Designing a minibinder for a DUF4274 domain-containing protein

The target is a DUF4274 domain-containing protein from Gammaproteobacteria, or possibly one domain of it.

Target sequence: MTLFIHVPRDATPETLWHMCLDYNWDDGFAFPQAIADHPNCDLAVALELFWLSNAISIYLGEVSNGAYNADWRCFCSSITQRILSGHYVQGATSFQVPLTKVQIYKYRKLGVPSLLLGGSWSV

The site is largely helical. It includes an aromatic region (Trp25, Phe29, Trp72) beside Asp26, a polar stretch with Asn54, Ser57 and Glu62, and a segment running from Thr100 to Tyr107. The binder has 93 residues and meets this surface mainly through helix 4.

Starting design: SEETEKLKKELRKLLLKVIEALVKGESKYQDELKKTAKKLEVSDKEYKKMMKKIKDEVSKDLDLETPGGQARKYKAITEVAFSVDELEYKRNN

All structures and binding changes here are computed, and none is measured in a laboratory. Mutations are always in the binder, and each design is built on and compared with the working design, the best so far.

1. What does p.Glu86Asn do? Glu86, in helix 4, hydrogen bonds to the target's Thr100 and rests against Thr100 and Val102. Predicted binding is about the same, so the starting design stays. Asparagine keeps the hydrogen bond but loses the packing, as does binder Asp85 against target Lys106. A negative charge seems unnecessary at position 86.

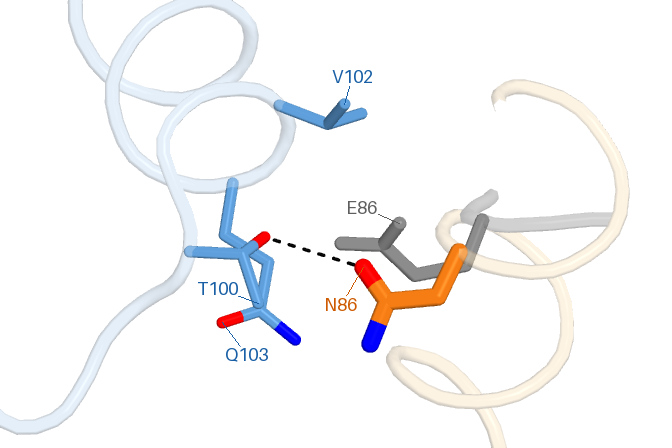
p.Glu86Asn near target Thr100, Val102 and Gln103, with the old side chain gray, the new one orange and target residues blue. Dashes in these pictures mark polar contacts in a single prediction; the description keeps to bonds found in a majority of the models.

2. How do p.Glu65Gln and p.Asp85Phe fare together? Glu65, in a binder loop, lies against target Tyr68, while Asp85 in helix 4 forms a salt bridge with target Lys106. Predicted binding is much weaker, and the model cannot place the binder reliably. Phenylalanine cannot pair with lysine's charge as aspartate does, though either mutation could be responsible.

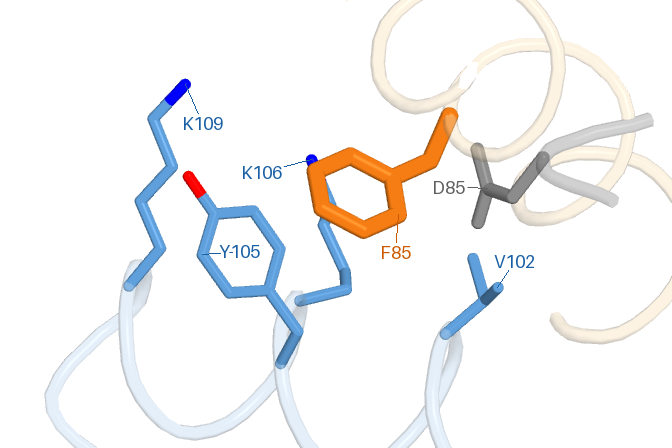
p.Asp85Phe beside target Val102, Tyr105, Lys106 and Lys109.

3. What happens with p.Glu65Gly and p.Glu86Asp? The first glutamate touches target Tyr68, and the second touches Thr100 and Val102. The pair gives far weaker predicted binding, with no dependable complex. Since the similarly sized asparagine is tolerated at 86, suspicion leans toward glycine, which removes a side chain and may loosen the loop.

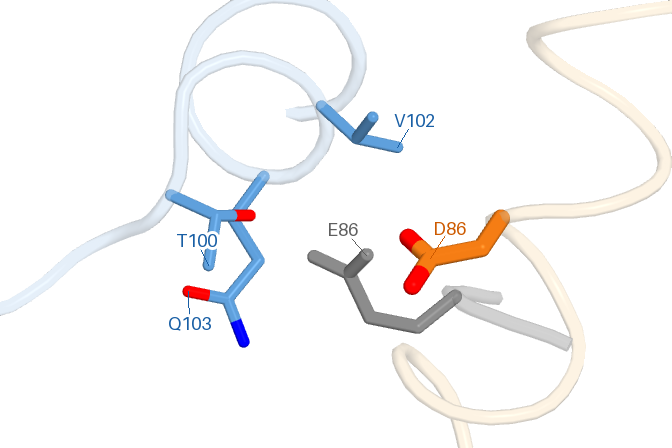
p.Glu86Asp with target Thr100, Val102 and Gln103.

4. What is the effect of p.Pro67Tyr? Pro67, early in helix 4, nestles against the target's Phe29, Asp71 and Trp72. Binding is predicted to be much weaker, and the binder's position becomes uncertain. Tyrosine may be too large here, and proline's rigid ring may also help start the helix.

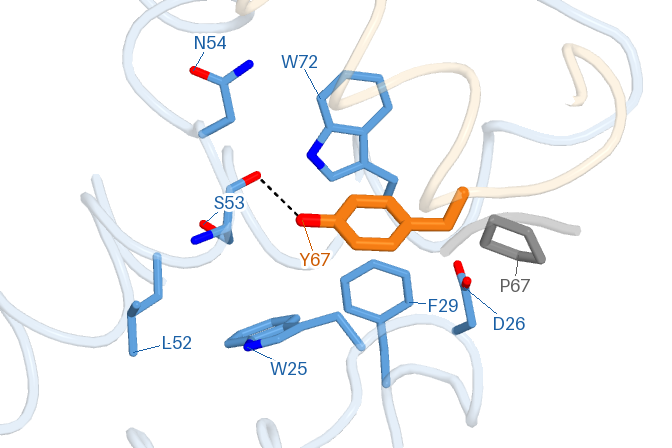
p.Pro67Tyr among target residues including Trp25, Phe29 and Trp72.

5. How does a design with p.Glu65Gly and p.Tyr89Lys compare? Glu65 meets target Tyr68, and Tyr89, late in helix 4, covers target Val102. Predicted binding is far weaker, without a trustworthy arrangement. Glycine at 65 is shared with design 3, but replacing an aromatic ring with a charged side chain beside valine could also be costly.

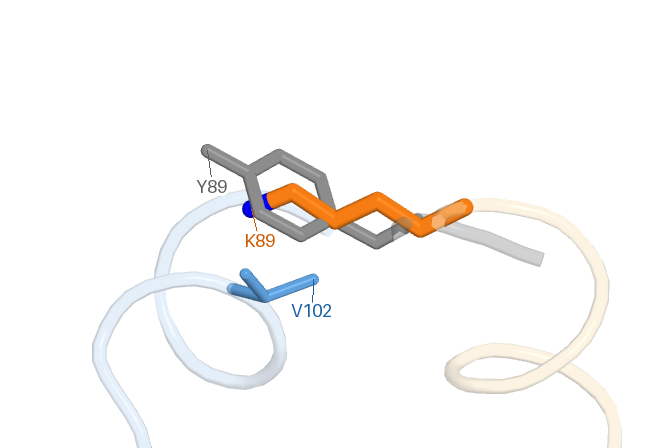
p.Tyr89Lys next to target Val102.

6. What follows from p.Arg72Pro with p.Glu86Tyr? Arg72, in helix 4, packs and forms a salt bridge with target Asp26, while Glu86 engages Thr100 and Val102. The result is much weaker predicted binding and no reliable placement. Proline removes the charge and tends to break helices, although the bulky tyrosine may contribute.

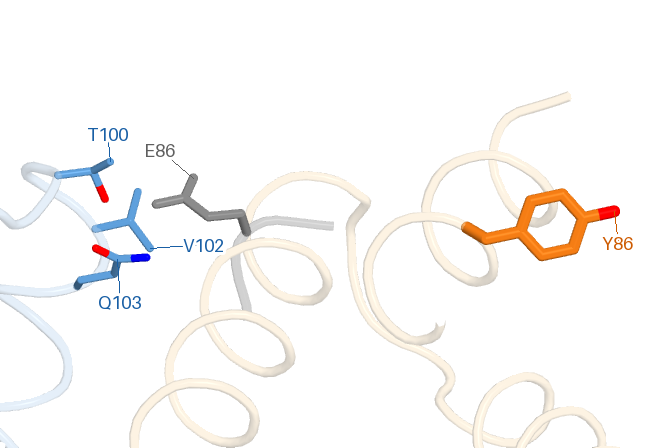
p.Glu86Tyr overlaid on the earlier design's pose, near target Thr100, Val102 and Gln103.

7. What does p.Phe82Asn change? Phe82, in helix 4, sits against the target's Leu99, Gln103 and Tyr107. Predicted binding is stronger, and this becomes the working design. Asparagine stays against Gln103 and hydrogen bonds to Lys106 and Tyr107. A small amide probably suits these polar side chains better than a nonpolar ring does.

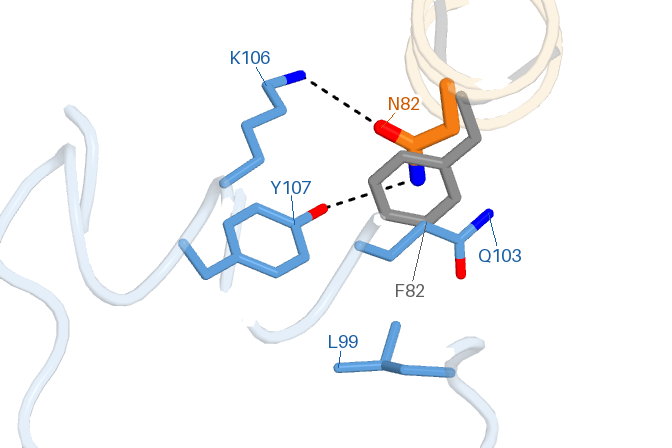
p.Phe82Asn with target Leu99, Gln103, Lys106 and Tyr107.

8. How does p.Arg72His perform? Arg72 supplies the salt bridge to target Asp26. With histidine, predicted binding is much weaker and the complex is poorly defined. Histidine is shorter and mostly uncharged at neutral pH, so it is probably a poor partner for the aspartate.

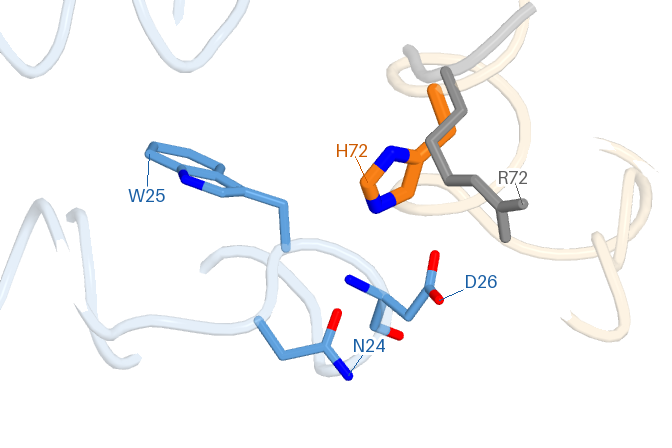
p.Arg72His near target Asn24, Trp25 and Asp26.

9. What comes of p.Thr78Asp? Thr78, midway along helix 4, hydrogen bonds to target Ser57. Predicted binding turns out far weaker. Aspartate bonds to both Ser57 and Asn54 but brings its negative charge close to target Glu62, and that repulsion likely outweighs the added bonding.

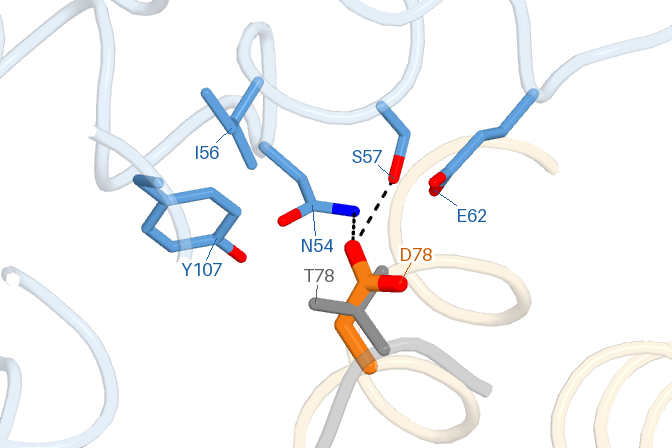
p.Thr78Asp with target residues including Asn54, Ser57 and Glu62.

10. What about p.Val23Ala together with p.Leu33Phe? Val23 is in helix 1 and Leu33 in helix 2, and neither consistently touches the target. The pair has stronger predicted binding, and both mutations join the working design. The new residues also lack steady target contacts, so the interface offers no explanation. One or both may alter how the binder's own helices fit together.

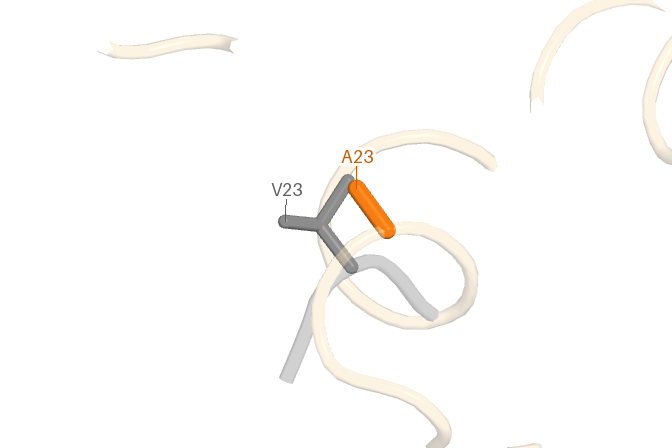
p.Val23Ala, with no target residue near enough to draw.

11. Where does p.Tyr89Met lead? Tyr89 lies against target Val102. Binding is predicted to be much weaker. Methionine still touches Val102, so the contacts alone do not account for this. A flat, rigid ring may cover the valine better than a flexible chain.

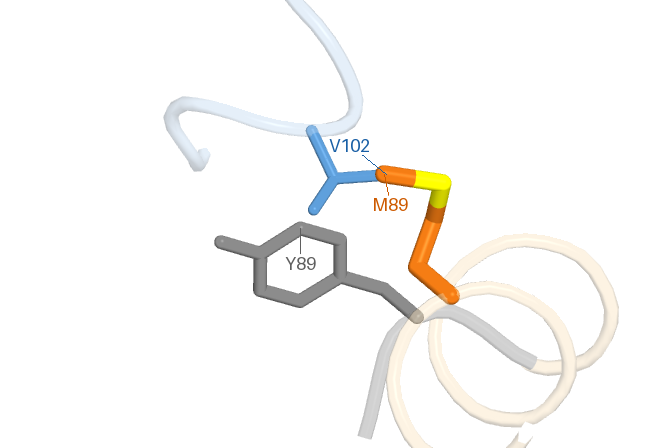
p.Tyr89Met beside target Val102.

12. How do p.Tyr74Ile and p.Asp85Gln work out? Tyr74, in helix 4, rests on target Val63 and Trp72 and shares a backbone hydrogen bond with Asn54, while Asp85 pairs with Lys106. Predicted binding is far weaker, with no convincing docked position. An aromatic surface and a negative charge disappear together, so their costs cannot be separated.

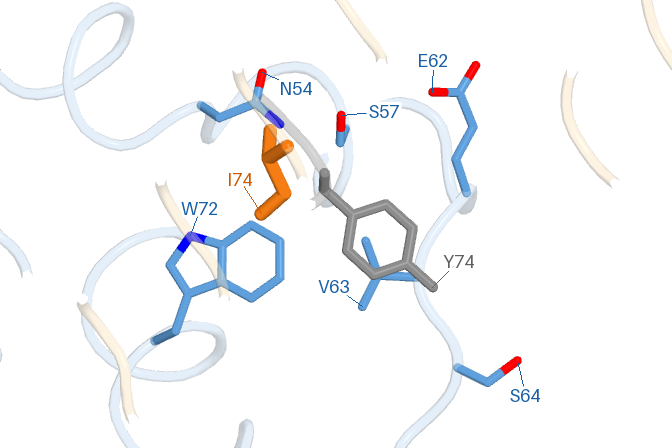
p.Tyr74Ile overlaid on the earlier design's pose, near target Asn54, Val63 and Trp72.

13. What results from p.Asp85Ser and p.Glu86Gly? These helix 4 neighbours contact target Lys106 and the Thr100 and Val102 pair, respectively. Much weaker binding is predicted, and the model settles on no clear complex. Serine cannot form the salt bridge, while glycine has no side chain to offer Thr100 and may destabilize the helix. Either could matter.

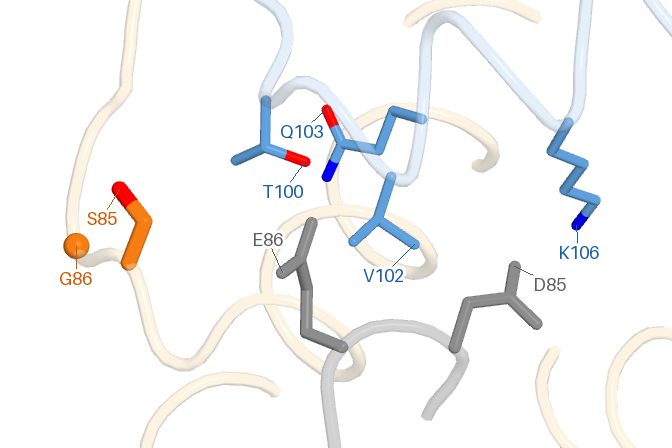
p.Asp85Ser and p.Glu86Gly overlaid on the earlier design's pose, with target Thr100, Val102, Gln103 and Lys106.

14. What happens when p.Leu64Phe accompanies p.Tyr89Met? Leu64, in the binder's loop, only grazes target Tyr68, and Tyr89 covers Val102. Predicted binding is far weaker, and the placement is unreliable. Methionine at 89 causes a large drop alone in design 11, so little can be concluded about phenylalanine at 64.

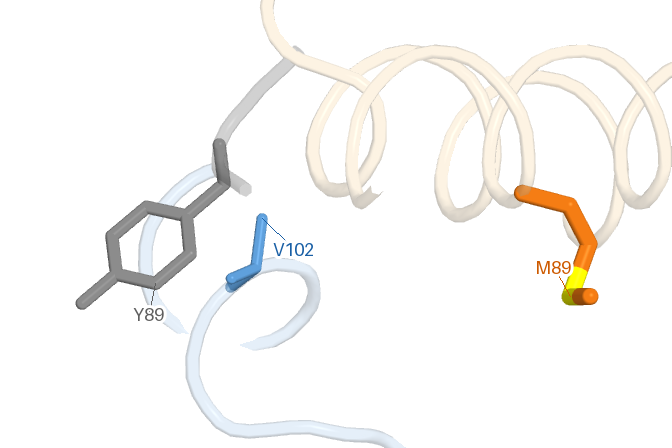
p.Tyr89Met overlaid on the earlier design's pose, next to target Val102.

15. What effect does p.Asp56Asn have? Asp56, in helix 3, has no lasting contact with the target. The mutation makes predicted binding much weaker and leaves the complex uncertain. No lost target contact explains this, though the charge might help hold the binder's own shape.

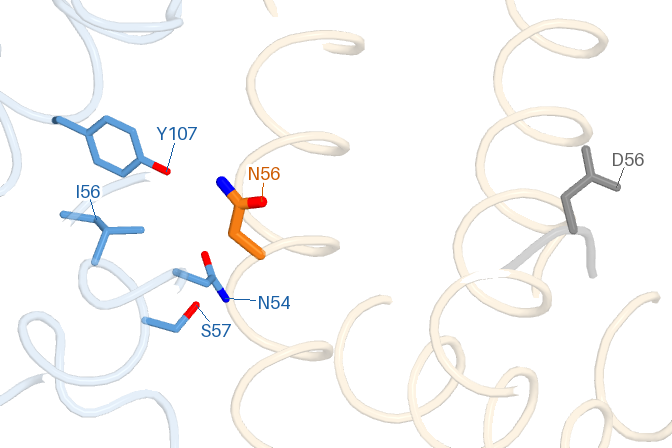
p.Asp56Asn overlaid on the earlier design's pose, with target Asn54, Ile56, Ser57 and Tyr107.

16. How does the binder respond to p.Lys75Leu? Lys75, in helix 4, lies along target Asn54 and hydrogen bonds to the backbone of Leu52. Predicted binding is far weaker, with no well-supported arrangement. Leucine's side chain cannot donate that bond, which is the likely cost.

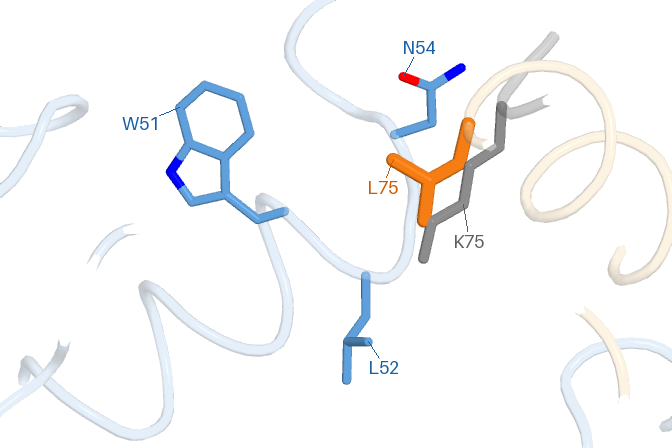
p.Lys75Leu near target Trp51, Leu52 and Asn54.

17. What do p.Leu15Ala and p.Ala71Met bring? Leu15, in helix 1, makes no regular target contact, while Ala71 in helix 4 touches target Trp72. Predicted binding is stronger, and the working design takes both mutations. Methionine reaches the target's Trp25, Phe29 and Ser53 as well as Trp72, while binder Arg72 loses its packing on Asp26 but keeps the salt bridge. Filling the aromatic region is a plausible reason, but Ala15, which also has no steady target contact, could contribute through the fold.

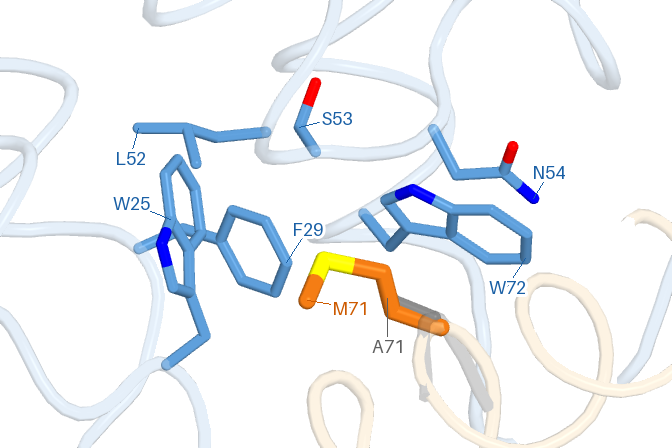
p.Ala71Met among target Trp25, Phe29, Ser53 and Trp72.

18. How does p.Met71Val combined with p.Glu86Tyr fare? Met71 sits among the target's aromatic rings, and Glu86 bonds to its Thr100. Predicted binding is much weaker, and the binder has no assured position. Valine lacks methionine's reach, but alanine is tolerated at 71, so shortness alone seems insufficient. Valine's branching or the tyrosine, also present in design 6, may be responsible.

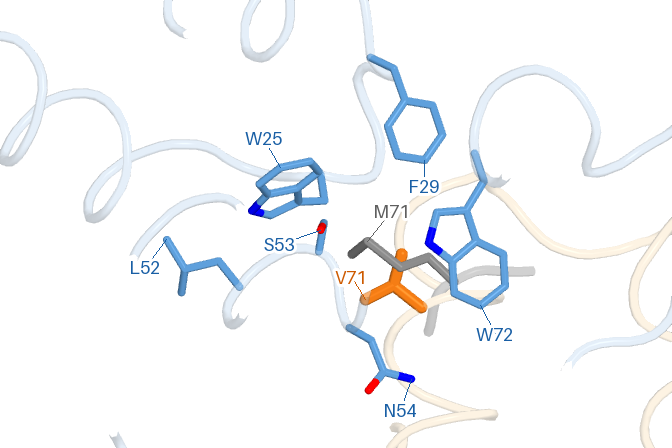
p.Met71Val near target Trp25, Phe29, Ser53 and Trp72.

19. What is the outcome of p.Arg12Tyr with p.Arg72Tyr? Arg12, in helix 1, forms a salt bridge with target Glu62, as Arg72 does with Asp26. Predicted binding is far weaker. Tyr12 has no steady target contact, while Tyr72 packs against target Trp25 and Asp26 and bonds to the Trp25 backbone. Binder Gln70 gains a hydrogen bond to target Asn69, but packing on target Tyr68 and Asp71 is lost. The new contacts apparently cannot make up for the missing salt bridges and packing.

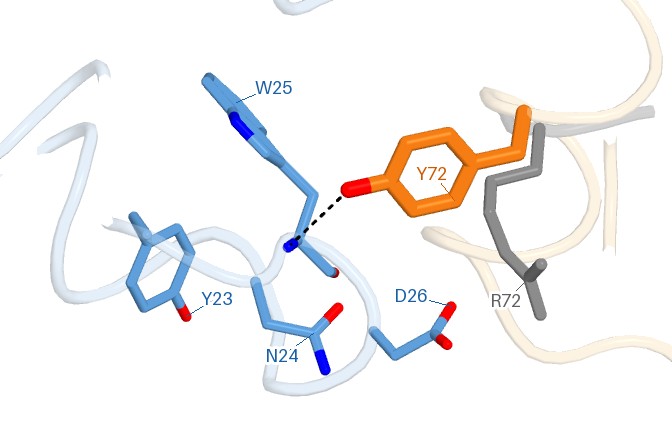
p.Arg72Tyr with target Tyr23, Asn24, Trp25 and Asp26.

The best overall is design 17, carrying p.Leu15Ala, p.Val23Ala, p.Leu33Phe, p.Ala71Met and p.Phe82Asn. Its predicted binding is far stronger than that of the starting design, and its interface is modelled with confidence.

Final design: SEETEKLKKELRKLALKVIEALAKGESKYQDEFKKTAKKLEVSDKEYKKMMKKIKDEVSKDLDLETPGGQMRKYKAITEVANSVDELEYKRNN

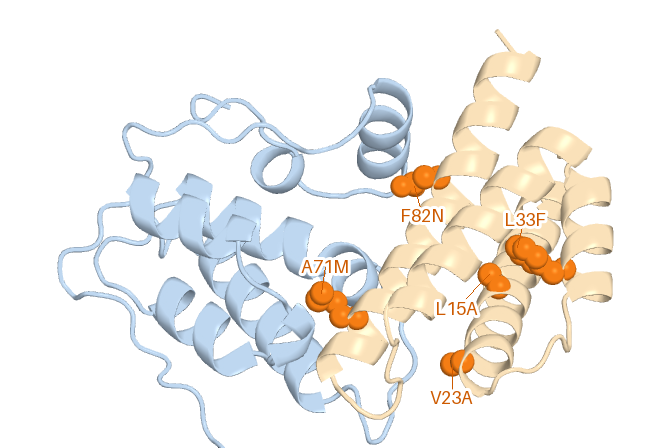
The final complex, with the target pale blue, the binder pale orange and side chains that differ from the start as orange spheres.

The predictions favor a binder whose helix 4 matches each part of this site in turn. The target's aromatic region suits a compact Pro67 and probably a long, flexible Met71, with binder Gln70 and Tyr74 also resting on target Trp72. The polar middle favors a hydrogen bond donor such as lysine at 75 and a neutral threonine at 78. At 82, asparagine is preferred to phenylalanine, though in the final model it retains only its contact with target Gln103. Position 86 accepts glutamate or asparagine opposite Thr100, and 89 favors tyrosine over Val102.

Complementary charges flank these contacts: binder Arg72 with target Asp26, Arg12 with Glu62, and Asp85 with Lys106. Only Arg72 is tested alone, so the case for the other two is less certain. The predictions argue against bulk at 67, a negative charge at 78, leucine at 75, methionine at 89 and the removal of these salt bridges. They also advise care with residues that make no steady target contact, such as binder Asp56, since changing them can shift predicted binding greatly.